Side-chain swaps in a nanobody against a Meloidogyne incognita C1A peptidase domain protein

The target is the peptidase C1A papain C-terminal domain-containing protein from Meloidogyne incognita.

Target sequence: MALTSVGTLGGEANIKSQLENGPVSAAFVVYEDFNAYTDGVYRHVTGKVKGGHAVVIVGYGTATCNGEKVPFWIIRNSWGPKWGKGGFFYIRRGKDECNIETRGIAYATPKI

Starting nanobody (both chains are numbered sequentially, with no antibody scheme): QVQLVETGGGLVQAGGSLRLSCAASGNTFSSYSMGWYRQAPGKQRELVAAIFRSGEMLYADSVQGRFTISRDNAKNAVYLQMNSLTPEDTAVYFCNAERRSSMLSSRYEDYWGQGTQVTVSS

Predicted structure:
Amino acid sequence: MALTSVGTLGGEANIKSQLENGPVSAAFVVYEDFNAYTDGVYRHVTGKVKGGHAVVIVGYGTATCNGEKVPFWIIRNSWGPKWGKGGFFYIRRGKDECNIETRGIAYATPKI
Amino acid sequence: QVQLVETGGGLVQAGGSLRLSCAASGNTFSSYSMGWYRQAPGKQRELVAAIFRSGEMLYADSVQGRFTISRDNAKNAVYLQMNSLTPEDTAVYFCNAERRSSMLSSRYEDYWGQGTQVTVSS
Repeated sequence: MALTSVGTLGGEANIKSQLENGPVSAAFVVYEDFNAYTDGVYRHVTGKVKGGHAVVIVGYGTATCNGEKVPFWIIRNSWGPKWGKGGFFYIRRGKDECNIETRGIAYATPKI
Repeated sequence: QVQLVETGGGLVQAGGSLRLSCAASGNTFSSYSMGWYRQAPGKQRELVAAIFRSGEMLYADSVQGRFTISRDNAKNAVYLQMNSLTPEDTAVYFCNAERRSSMLSSRYEDYWGQGTQVTVSS
């Protein structure tokens, strides 16, 4: 008999494993340069902290840019001030970018 | 306003191929990032592939190496070539166009087609 509870363990490898069972709740630190993000795979380069934002990790993939592989998470916006319903964005995977892999991680997990 | 119409869906045997097309109406097609998303019964809509204004392409891990996204700005169209299909690829596939100055801007534009059904039988 499988029971479920809320798991909170983060990290790239565990999040990838948990995505096989469904989406993973998370949050990330929003920096000023996120305002300039319009396309591509986001990573923080400049600017001060603006706050945190709750999101849902729904998948992952790899982009290729000029022969370089760039791992990313597929993020679905949740609530928040006009972040776009149904919208997606892409953030670097494997580097705990803006704490996406450690902040507010939550998912359903079988107890047994 | 941008309207998107998907075609090319249907029933196919496992191991087969399909090519989806998305025709866009409206001006400035080349200024949009285009994408294909899919939704299976009981699941949330998920990214399949995207092609940015720069020409950079993204693929979800589950389709990497099997699916190819492309765009033709002269024809206002985006395509998804789907090879080596499995029953797990069964879903409604949606075309998406988006344009924004930032994630926080009220000038975010997000358009979706009505979807086309792809069914892969085993």

Every structure and every change in binding described here is computed, and none has been measured.

1. In silico, A50D, E98I and Y108N together should lower affinity for the target. The swaps put an acid in CDR2 and, in CDR3, trade an acid for a branched hydrophobe and an aromatic ring for a small amide. Neither the starting nanobody nor this design settles into a reliable position on the target, so no contacts explain the drop. The starting sequence remains the running best.

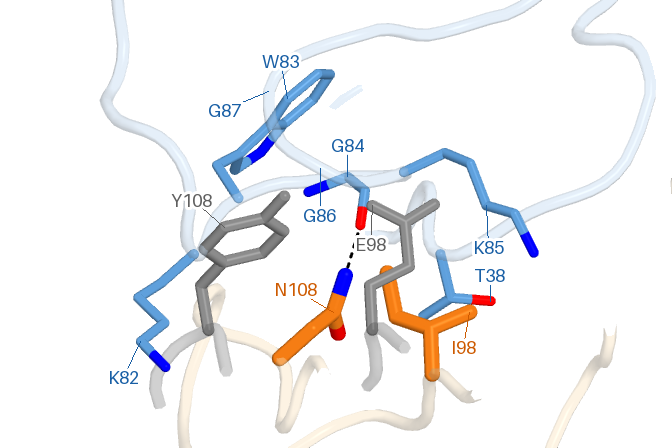
Y108N and E98I with target T38 and K82 through G87, showing old side chains in gray, new ones in orange and target residues in blue. Throughout, dashed lines are the polar contacts of just the one model drawn; the text goes by what most predictions agree on, which may be fewer bonds.

2. R100E is expected to weaken binding. This single swap reverses a charge in CDR3, which suggests that the position suits a long, basic hydrogen-bond donor better than an acid. The binding mode is uncertain both before and after, so no target partner can be named, and R100 stays.

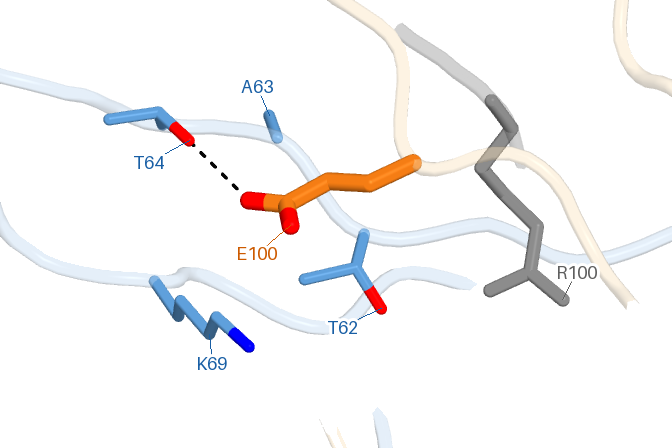
R100E with target T62, A63, T64 and K69, the old binder superimposed on the new pose.

3. Note that R100N with L104V is expected to weaken the complex. Both CDR3 side chains get shorter, and position 100 loses its positive charge without gaining a negative one. That fits a preference for arginine, but L104V could equally be responsible, and there is still no dependable pose to inspect. Neither swap is kept.

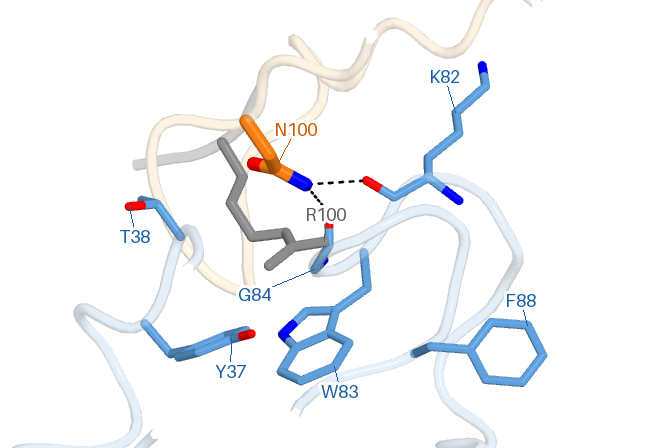
R100N with target Y37, T38, K82, W83, G84 and F88.

4. Were the binder to take on E98D and S102G, the predicted result would be an improvement in binding. The nanobody now has a well-defined place on the target. In CDR3, D98 rests against target K85 and forms a salt bridge with it, while G102 only grazes target N35, Y37 and T38. The shorter acid may hold its charge at a better distance from the lysine, and glycine may let the loop bend in a way serine resists. Their contributions cannot be separated, and both go into the new running best.

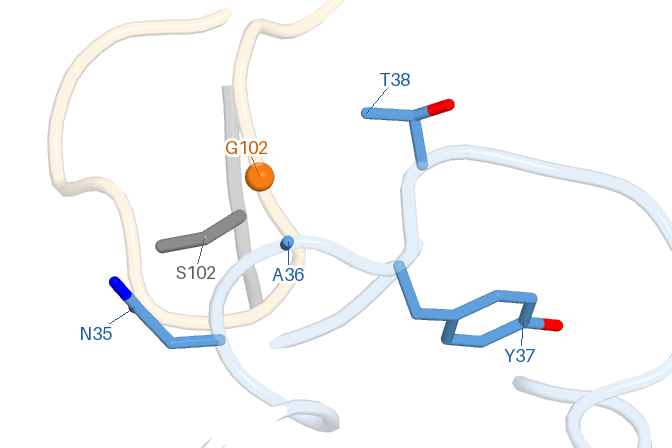
S102G with target N35, A36, Y37 and T38.

5. In silico, E56F, D98M and S101D should sharply lower affinity. In the running best, CDR2 residue E56 lies against target C65, D98 pairs with target K85, and S101 in CDR3 brushes target T38. After the swaps, the nanobody can no longer be placed reliably. Methionine cannot form a salt bridge, which makes D98M a natural suspect, though the bulky ring at 56 or the new charge at 101 may also matter. Design 4 stays the running best.

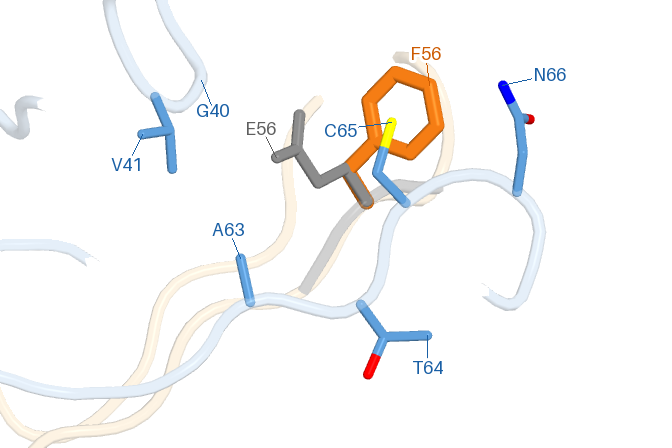
E56F overlaid on the earlier design's pose, with target G40, V41 and A63 through N66.

6. M103F with S105E is expected to weaken binding greatly. Beforehand, M103 in CDR3 nestles among target F34, Y37, G84 and F89, and its backbone hydrogen bonds to the backbones of target N35, Y37 and G84. Binder S105 has no consistent partner. The new design has no clear binding mode. A rigid phenyl ring may fit poorly where flexible methionine can adapt, but the added acid is not tested separately. Both swaps are dropped.

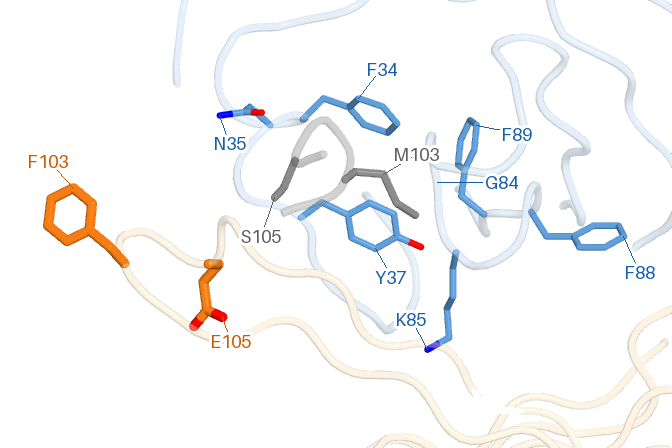
M103F and S105E overlaid on the earlier design's pose, with target residues including F34, Y37, G84 and F89.

7. Note that S33R, L58W and D110N are expected to weaken the complex severely. In the running best, S33 in CDR1 hydrogen bonds to target D39, L58 in CDR2 covers a hydrophobic patch of target V41, A63, F72 and Y90, and D110 in CDR3 skims target G86. With the swaps, the pose becomes uncertain. Arginine and tryptophan are much larger than the residues they replace, so crowding at either site is plausible. None of these swaps is carried forward.

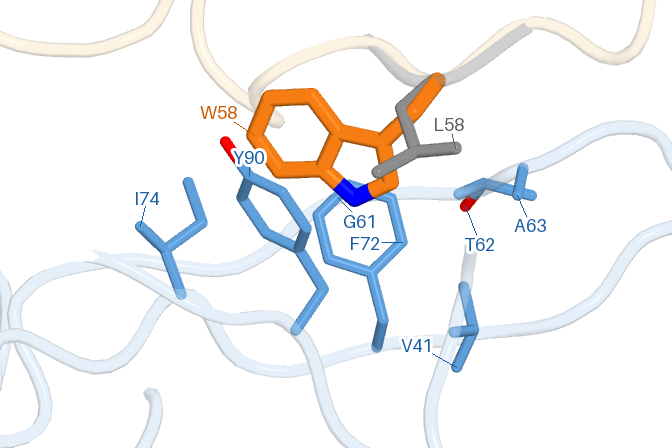
L58W overlaid on the earlier design's pose, with target residues including V41, A63, F72 and Y90.

8. Were the binder to take on L104G alone, the modelled result would be a large loss of binding. L104 sits against target F34, N35 and W83, and without it the nanobody finds no dependable position. Glycine removes a hydrophobic side chain from aromatic neighbors and also loosens the backbone. Either effect could be costly in this version of CDR3, so the running best keeps its leucine.

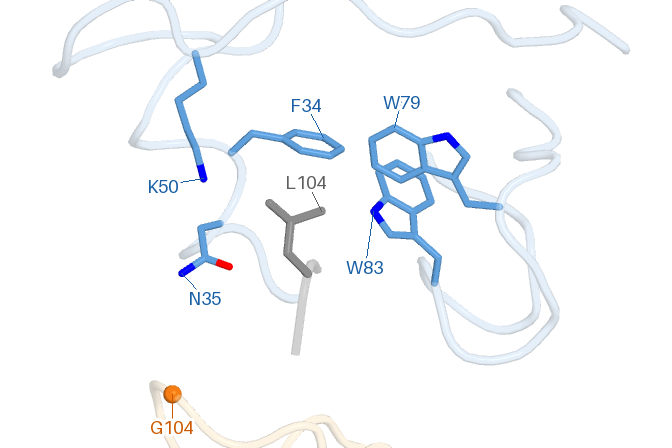
L104G overlaid on the earlier design's pose, with target F34, N35, K50, W79 and W83.

9. In silico, L58Q with L104S should lower affinity by a wide margin. One leucine leaves the patch of target V41, A63, F72 and Y90, the other leaves target F34, N35 and W83, and the binding mode is again unresolved. Polar side chains are costly to bury without hydrogen-bond partners, so they probably suit these largely nonpolar surfaces poorly. The design does not isolate either swap, and design 4 remains the running best.

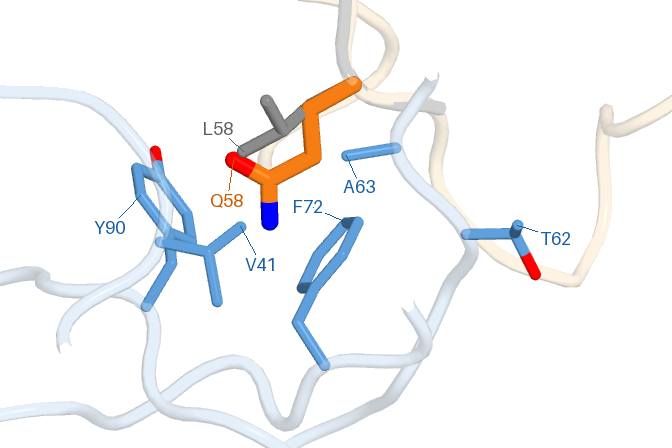
L58Q overlaid on the earlier design's pose, with target V41, T62, A63, F72 and Y90.

10. M103I is expected to improve binding greatly. Isoleucine occupies the same niche as methionine, among target F34, Y37, G84 and F89. It keeps the backbone hydrogen bond to target Y37 but gives up those to N35 and G84. Elsewhere, the binder's own Y37 comes to rest on target F88, and binder R100 moves near the similarly charged target K85. Losing hydrogen bonds and bringing like charges together would not normally help, so shape is the likelier explanation. A compact, branched side chain may fill the niche and steady the loop, which is also consistent with the larger phenylalanine faring badly in design 6. M103I joins E98D and S102G in the running best.

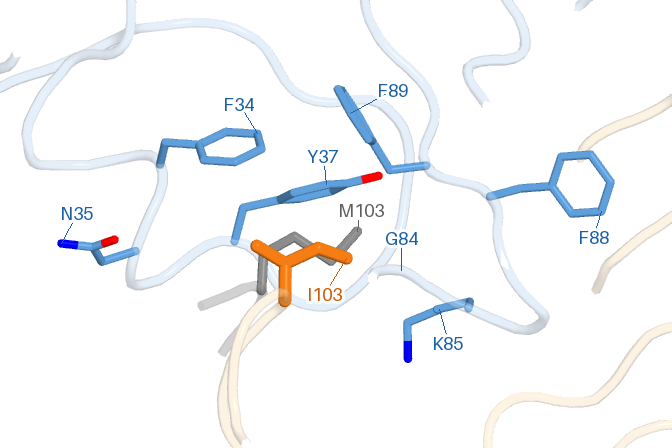
M103I with target residues including F34, N35, Y37, G84 and F89.

11. Note that E56S with S101Y is expected to weaken the complex considerably. E56 lies across target A63 and C65, whereas serine reaches only C65. Y101 loses the light contact that S101 has with target T38 and finds no stable replacement. Hydrogen bonds from binder D61 to target Y60 and from binder R100 to the backbone of target G84 also disappear. These losses apparently outweigh any relief from R100 moving away from target K85. Design 10 stays the running best.

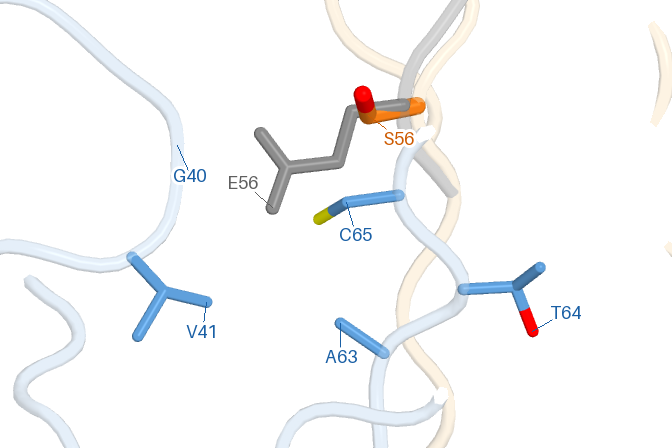
E56S with target G40, V41, A63, T64 and C65.

12. Were the binder to take on L104G now that I103 is in place, the predicted result would be a large loss of binding. In this background L104 leans only on target W83, yet removing it still leaves the nanobody without a reliable pose. Isoleucine next door is evidently not enough to offset the missing contact or the extra flexibility. The swap is not kept.

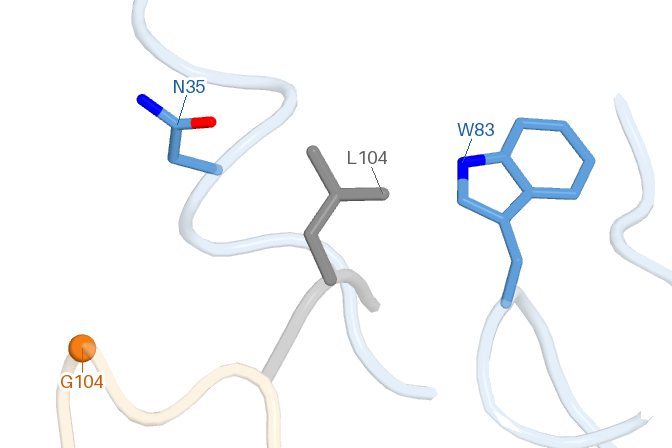
L104G overlaid on the earlier design's pose, with target N35 and W83.

13. In silico, F52M, M57T and D98E should lower affinity. In CDR2, F52 contacts target D39 and G40, while methionine retains only D39. T57 preserves the backbone hydrogen bond to target T64, and E98 preserves the packing and salt bridge with target K85. Further off, binder R100 gains contact with target T38 and moves away from K85, and binder Y108 settles on target G86 and hydrogen bonds to its backbone. Binder Y37, however, loses both its contact with target F88 and its hydrogen bond to target Y90. This mixture points to no single cause, and design 10 remains the running best.

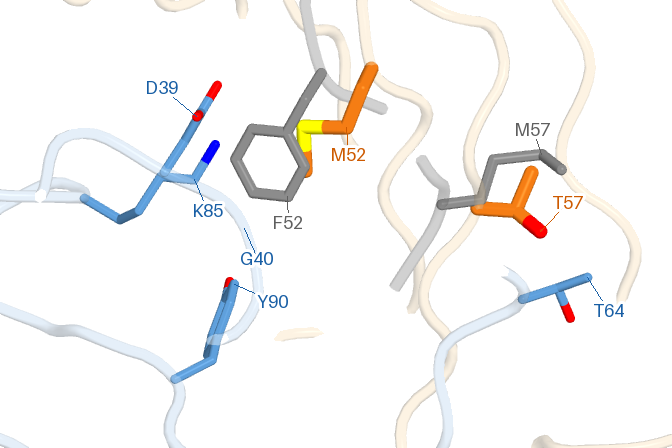
F52M and M57T with target D39, G40, T64, K85 and Y90.

14. The combination of S31T, F52M and L104G is expected to improve binding. Position 31 in CDR1 has no lasting target contact as either residue, M52 again keeps target D39 and loses G40, and G104 gives up target W83. Binder R100 now lies against target T38 and G84, away from K85, and binder Y108 hydrogen bonds to the backbone of target G86. Binder Y37 lets go of target F88 and Y90. Much the same rearrangement appears in design 13, so the contacts do not explain the gain. Since L104G alone does so poorly in the same background, its effect seems to depend on one or both accompanying swaps. All three enter the running best.

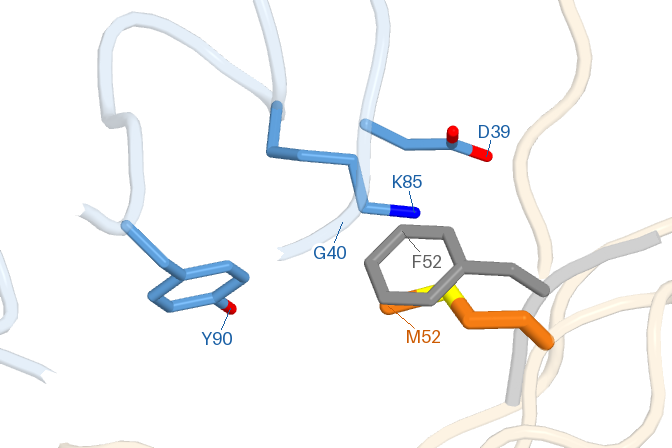
F52M with target D39, G40, K85 and Y90.

15. Note that S33D is expected to weaken the complex substantially. S33 makes light contact with two oppositely charged target residues, D39 and K85. Aspartate gains a salt bridge to K85 but puts its negative charge close to D39. Binder M52 also loses target D39, and binder D61 trades its hydrogen bond to target Y60 for contacts with target G61 and T62. Repulsion from D39 probably outweighs a new bridge to a lysine that binder D98 already serves. S33 stays.

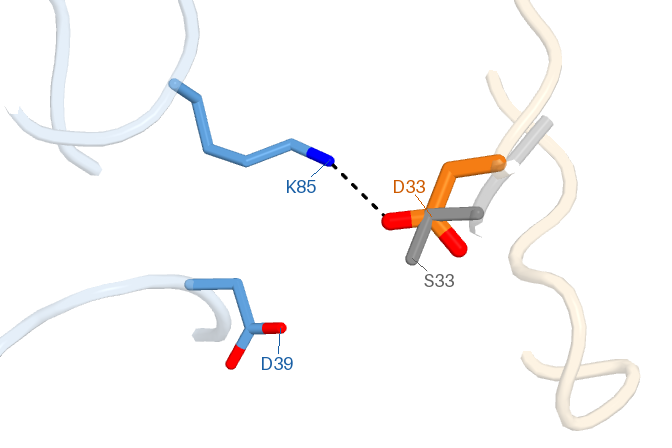
S33D with target D39 and K85.

16. Were the binder to take on Y59F, the computed result would be essentially no change in binding. This CDR2 residue hydrogen bonds to target T62 backbone to backbone, which phenylalanine does too, so the tyrosine hydroxyl appears dispensable. Binder M52 loses its contact with target D39 at no evident cost. The running best keeps Y59.

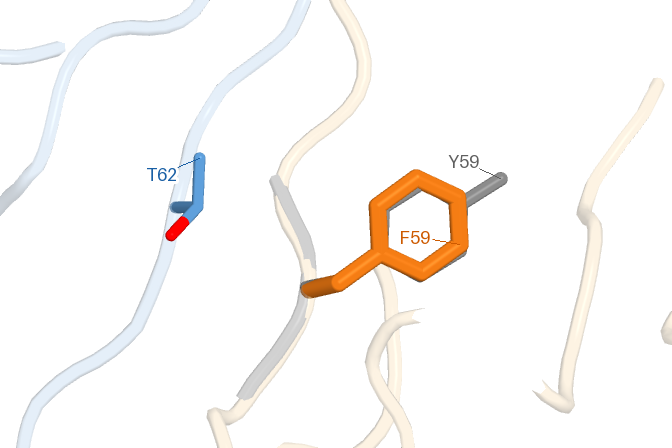
Y59F with target T62.

The best design overall is design 14, which carries S31T, F52M, E98D, S102G, M103I and L104G. It has a confidently modelled interface and is predicted to bind far better than the starting nanobody.

Final sequence: QVQLVETGGGLVQAGGSLRLSCAASGNTFSTYSMGWYRQAPGKQRELVAAIMRSGEMLYADSVQGRFTISRDNAKNAVYLQMNSLTPEDTAVYFCNADRRSGIGSSRYEDYWGQGTQVTVSS

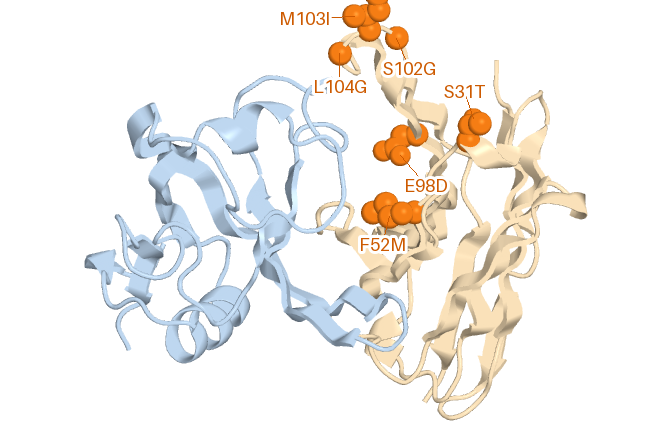
The whole final complex, with the target in pale blue, the binder in pale orange and the side chains that differ from the start as orange spheres.

Taken together, the predictions favor a binder that engages the target's strands with CDR2 and nearby framework, and its loops with CDR3. Along the strand, binder M57, Y59 and D61 pair backbone to backbone with target T64, T62 and Y60, and that pairing survives the side-chain swaps tried at 57 and 59. Binder L47 covers target F72, I74 and Y90, and L58 covers A63, F72 and Y90, a surface that appears to suit medium-sized aliphatic side chains. Position 56 seems to benefit from enough length to span target A63 and C65, as glutamate does.

On the loop side, the models favor an acid at binder position 98, aspartate in the best designs, facing target K85. They also favor arginine at 100, which hydrogen bonds to the backbones of target K82 and G84, and the best design keeps tyrosine at 108 against target K82 and G86. Isoleucine at 103 gives the clearest predicted gain from a single swap, although it is not among the main contacts of the final model. Position 33 does best as a small, neutral serine.

The predictions argue against an acid at 33 beside target D39, an acid at 100, and glycine at 104 without its accompanying S31T and F52M. With less certainty, because these swaps come only in groups, they also disfavor a hydrophobic residue at 98, an aromatic ring at 103, and a polar or very bulky residue at 58.